Mutational analysis of a minibinder against a HicB-like antitoxin

The target was the HicB-like antitoxin of toxin-antitoxin system domain-containing protein from Acinetobacter.

Target sequence: MLLPIAINFSGGLPYSVLFPSLPGCNSMGDSIENAIENAIEAATVHIEILLEDNEPVLLDVPNIQDLMTLNEYKECVWALIDISLPKS

Starting binder sequence: SKAERARRTERLAERLVASRDEEEQERIAAQLVEGFSEEERREFALLARHALRLPDREYGRVMLEIFIFGVHLGTTVELIDENGNVAVTARPN

Binding was never measured; all structures and effects described here were computed by a model that predicts structure.

In round 1, with I66L and E78Q in place, predicted binding stayed level with that of the starting design, which remained the parent (the best design so far). In the binder's helix 4, L66 still lay against target I7 and I36 but exchanged A79 for I32. On the binder's strand, Q78 kept the packing against target L2 and L80 and the backbone hydrogen bond with L80.

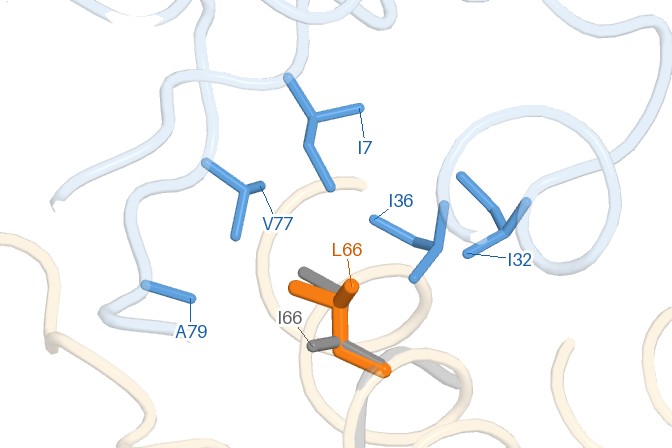
Binder mutation I66L, with the old side chain in gray, the new one in orange, and target I7, I32, I36, V77 and A79 in blue. In every panel, a dashed line is a polar contact in that particular model; the text follows the consensus of the predictions, so the two can differ.

In round 2, the predicted effect of V77F and E78M on binding was an improvement, and this variant became the parent. On the strand, F77 rested on target I81 as valine had, while M78 kept its packing and backbone bond with target L80 but left L2. Binder M63 gained target V77, and binder I66 and I80 lost target A79. A more hydrophobic strand may have suited this nonpolar surface, but neither mutation could be credited alone.

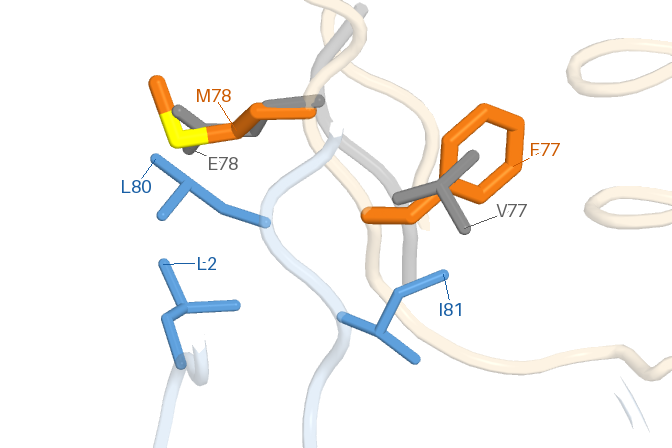
Binder mutations V77F and E78M with target L2, L80 and I81.

Modelled binding after L73Y and M78V, in round 3, was weaker. In helix 4, L73 had covered target I36 and E37, whereas tyrosine met I40 instead. V78 preserved the contacts with target L80. Binder E10 gained a hydrogen bond to target Y15, while binder M63 lost target V77. The aromatic ring may have fitted the leucine site poorly, although a cost from V78 could not be excluded.

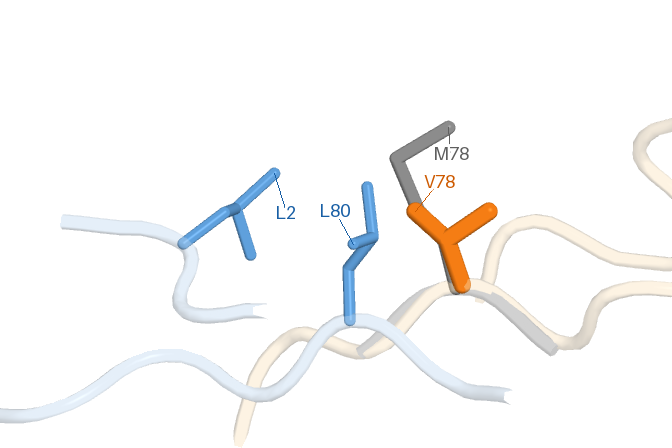
Binder mutation M78V with target L2 and L80.

With E58W and M78E in place in round 4, the binder was predicted to underperform the parent. W58 in helix 4 retained target F9 and also reached E75 and V77. E78 kept its backbone bond with target L80, but its side chain moved from L80 to L2, and binder F77 lost target I81. The broader reach of tryptophan thus brought no net benefit, possibly because packing along the strand loosened at the same time.

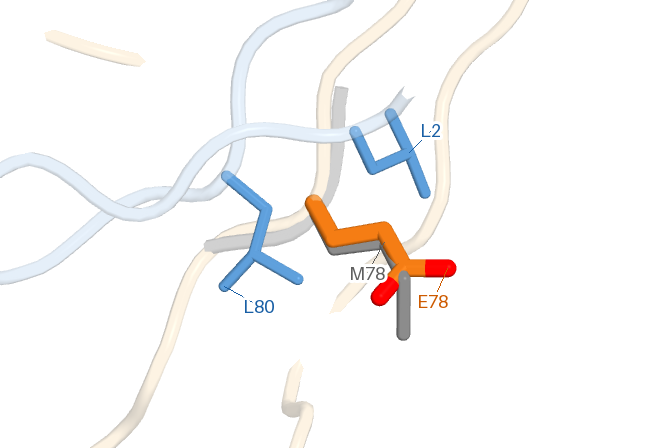
Binder mutation M78E beside target L2 and L80.

In round 5, with V62I and N83D in place, computed binding held level, and the parent was kept. I62 in helix 4 added target I32 to the contacts valine had made with F9 and V77. The loop residue D83 still bonded to target Q65 through its backbone, an interaction that need not depend on the side chain.

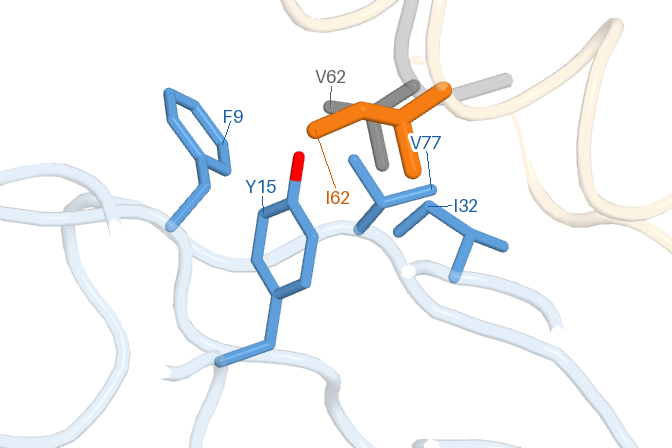
Binder mutation V62I among target F9, Y15, I32 and V77.

The modelled effect of F69L and F77M in round 6 was a reduction in binding. In helix 4, F69 had lain across target I32 and E33; leucine kept E33 but traded I32 for I36 and E37. M77 still touched target I81, while binder M63 and I66 both parted from target V77. Either lost aromatic ring, or the introduced methionine itself, could have been responsible.

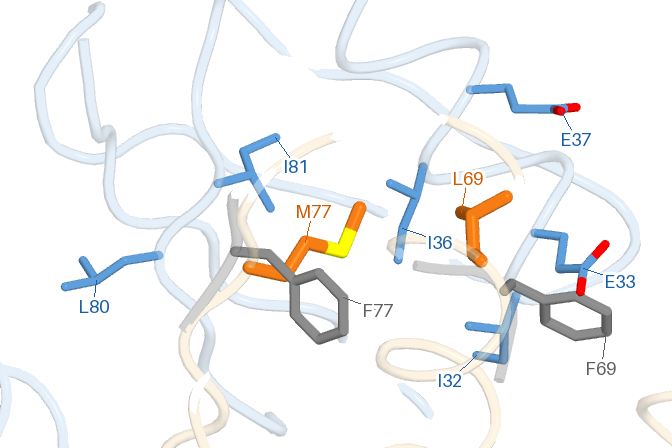
Binder mutations F69L and F77M with target I32, E33, I36, E37, L80 and I81.

In round 7, binding after K2E and E65R was predicted to be weaker. K2 in helix 1 had formed a salt bridge with target E37, and glutamate put a negative charge beside that same acid. R65 in helix 4 stayed against target I32 and paired with E33, but binder R5 lost its own bridge to E33. Repulsion at position 2 was a plausible cause, with the new bridge merely replacing an existing one.

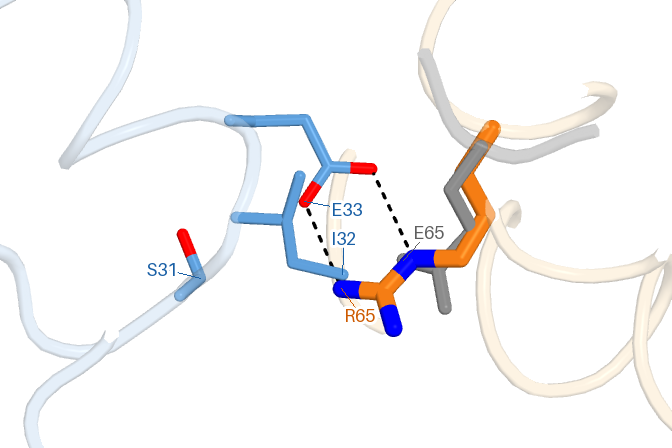
Binder mutation E65R with target S31, I32 and E33.

Carrying R53E and E82P, the round 8 binder was expected to match the parent, and neither mutation was retained. Position 53 in helix 3 had no stable contact with the target under either charge, and loop position 82 only grazed target M68 as glutamate or proline. Their peripheral locations probably explained why such drastic substitutions were tolerated.

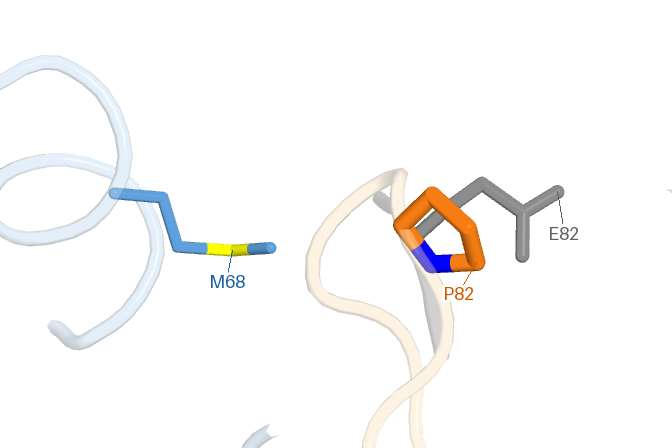
Binder mutation E82P near target M68.

In round 9, with Y59M and F77V in place, predicted binding rose, and the variant became the parent. In helix 4, tyrosine had contacted target F9 and V77, whereas M59 engaged only F9. The restored binder V77 stayed on target I81. Binder T75, M78 and I80 picked up target I40, L2 and A79, respectively, although the bridge from binder R5 to target E33 was lost. The smaller side chains may have let neighboring residues settle closer, and the phenylalanine from round 2 was evidently dispensable in this setting.

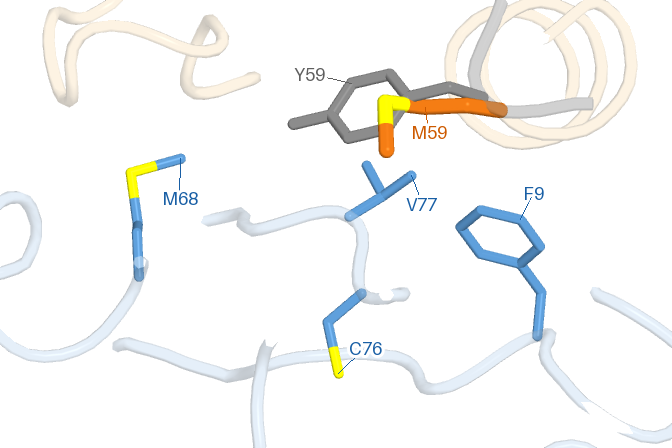
Binder mutation Y59M with target F9, M68, C76 and V77.

The computed effect of K2R in round 10 was neutral, so lysine stayed. Arginine maintained the salt bridge from helix 1 to target E37 and added another to E33. Together with round 7, this suggested that a positive charge suited this acidic patch, but that a further bridge added little.

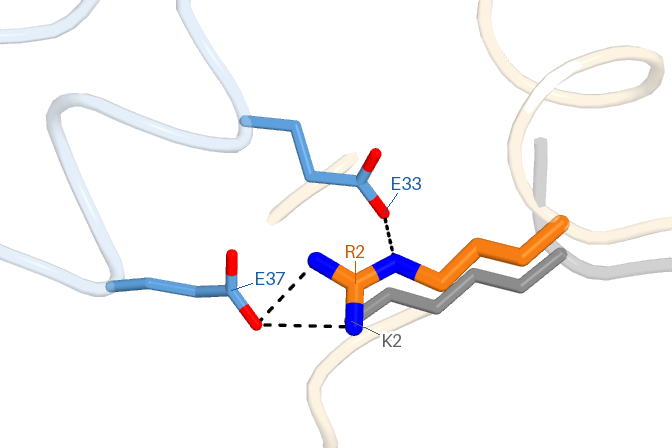
Binder mutation K2R with target E33 and E37.

Predicted binding after A6S, in round 11, was the same as the parent's. Alanine in helix 1 had only brushed target E33, and the serine hydroxyl formed a hydrogen bond to it. Such a bond may do little more than replace bonds to water. The mutation was not kept.

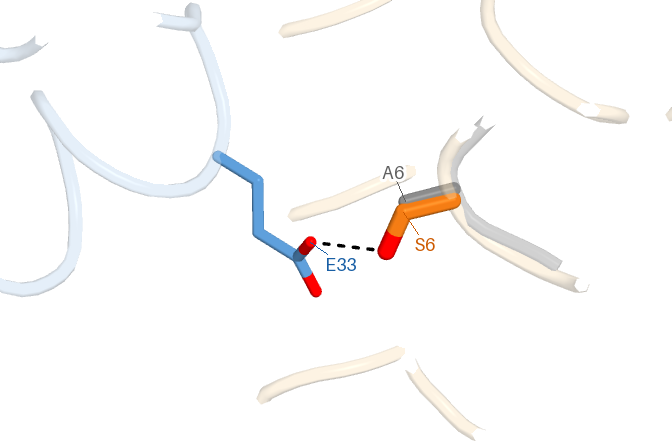
Binder mutation A6S beside target E33.

With F69A and M78N in place in round 12, the binder appeared in the model to match the parent, which was retained. A69 kept target E33 but lost I32, and N78 kept its packing and backbone bond with target L80 but lost L2. Meanwhile, target E33 gained a salt bridge from binder R5 and a hydrogen bond from binder H72. These polar contacts may have offset the lost hydrophobic packing.

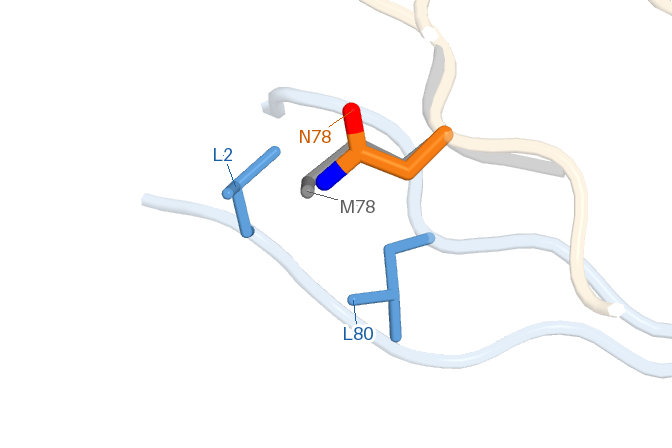
Binder mutation M78N with target L2 and L80.

In round 13, with M63Q and M78Q in place, modelled binding stayed level, leaving the parent unchanged. Q63 in helix 4 lay against target V77 as methionine had, and Q78 held on to target L80 while releasing L2. Glutamine is similar in length to methionine and apparently supplied enough of the same packing, with the backbone bond at position 78 intact.

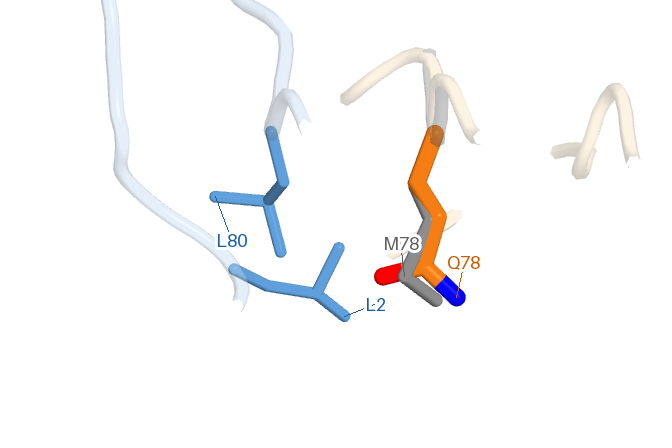
Binder mutation M78Q beside target L2 and L80.

Judged against the parent, the predicted effect of D56S and V62A in round 14 was a reduction. Loop residue D56 had rested on target F9, whereas serine made no lasting contact. V62 had fitted among target F9, I32 and V77, but alanine scarcely reached I32 and V77 and lost F9. Leaving this hydrophobic site underfilled was a likely cost, although the round did not separate the mutations.

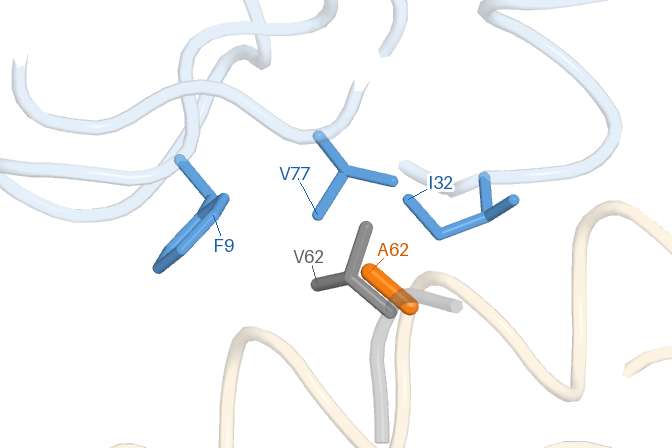
Binder mutation V62A with target F9, I32 and V77.

In round 15, computed binding after M63Y and T75I was unchanged, and neither was carried forward. Y63 still met target V77, and I75, in the loop before the strand, still met target I40. The larger side chains found no new partners, consistent with the neutral result.

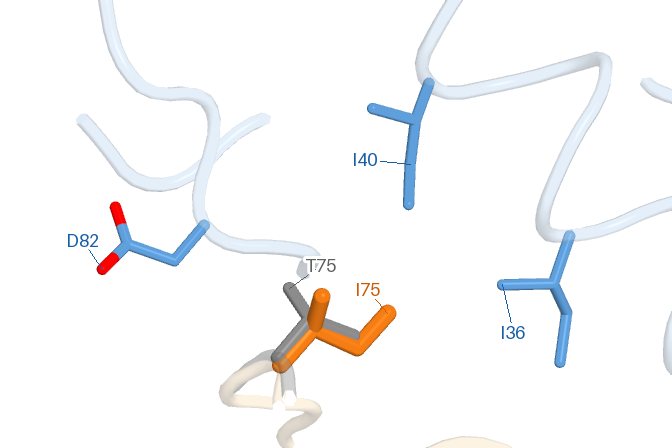
Binder mutation T75I with target I36, I40 and D82.

With E58K and T76I in place in round 16, the binder was predicted to fall far short of the parent. K58 remained on target F9 and added a hydrogen bond to its backbone. In the loop, T76 had shared a backbone hydrogen bond with target D82; I76 lost it and only skimmed L80 and I81. Binder V62, V77 and I80 also lost target I32, I81 and A79, respectively. The pattern suggested that isoleucine had disturbed the backbone pairing leading into the strand, though K58 may have contributed.

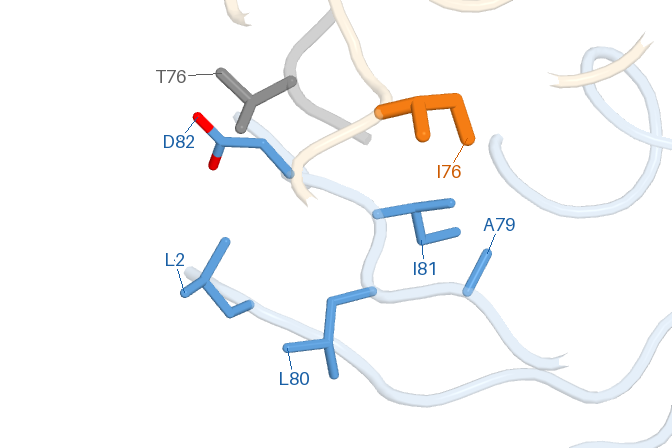
Binder mutation T76I with target L2, A79, L80, I81 and D82.

In round 17, with L79V alone in place, predicted binding rose, making this variant the parent. Leucine at this strand position had made only glancing contact with target V77 and W78, and valine only with W78. Binder T76 gained packing against target D82, while binder T75 and V77 drew back from target I40 and I81. These contacts did not readily explain the gain; valine's greater preference for strand conformations was one possible reason.

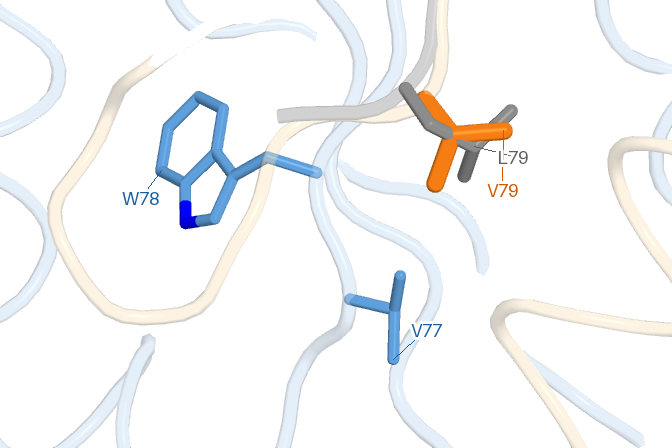
Binder mutation L79V near target V77 and W78.

The modelled effect of D56S and V77I in round 18 was neutral, and the parent stood. S56 kept only a faint contact with target F9. Binder V77 had lightly touched target A79, L80 and I81, whereas isoleucine settled against I36 and I81. Unless the two effects cancelled, the tolerance of D56S here pointed to V62A as the main liability in round 14.

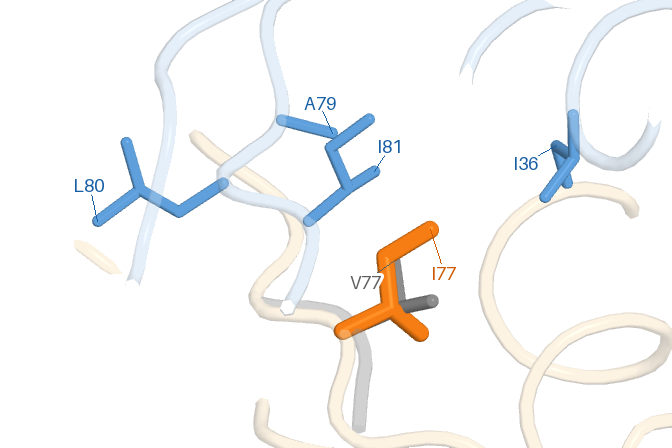
Binder mutation V77I with target I36, A79, L80 and I81.

In round 19, binding after V77M was predicted to be far weaker. In place of valine's light contacts with target A79, L80 and I81, methionine lay against L2 and formed a backbone hydrogen bond with L80. Binder L73 also lost target E33. Because the new contacts were those previously made by binder position 78, the strand may have slipped out of register.

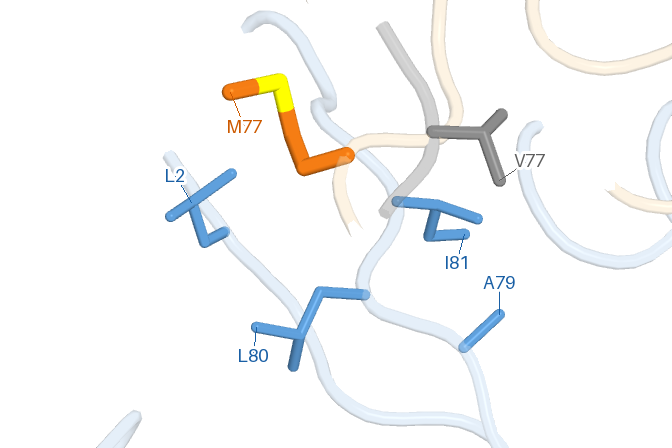
Binder mutation V77M with target L2, A79, L80 and I81.

The best design overall was the round 17 variant, which differed from the start by Y59M, E78M and L79V. Its predicted binding was far better than that of the starting design, and its interface was modelled with confidence.

Final binder sequence: SKAERARRTERLAERLVASRDEEEQERIAAQLVEGFSEEERREFALLARHALRLPDREMGRVMLEIFIFGVHLGTTVMVIDENGNVAVTARPN

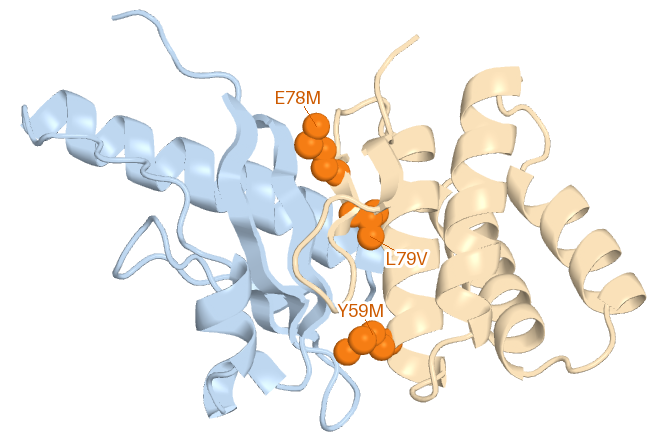
The final complex, with the target in pale blue, the binder in pale orange, and the side chains changed by Y59M, E78M and L79V as orange spheres.

Taken together, the predictions favored a binder that paired its backbone with the target's strand and laid a helix over the adjacent hydrophobic surface. Binder T76, M78 and I80 formed backbone hydrogen bonds with target D82, L80 and W78, with I80 also covering target I64 and A79. The favored side chains here were threonine at 76, valine or isoleucine at 77, and valine at 79. Methionine was carried forward at 78, but variants with asparagine or glutamine did as well, so no strict requirement emerged there.

On helix 4, the predictions favored nonpolar contact from M59, V62, I66 and L73 across target I7, F9, I32, I36 and V77, with at least the bulk of valine at 62. Positions 63 and 69 were more permissive, although F69L appeared in a poorer variant. On helix 1, either lysine or arginine at position 2 complemented target E37. The clearest changes to avoid were methionine at 77 and the combination of E58K with T76I, both of which altered the backbone pairing. An acid at 2, alanine at 62 and tyrosine at 73 also appeared disfavored, though each was tested only alongside another mutation.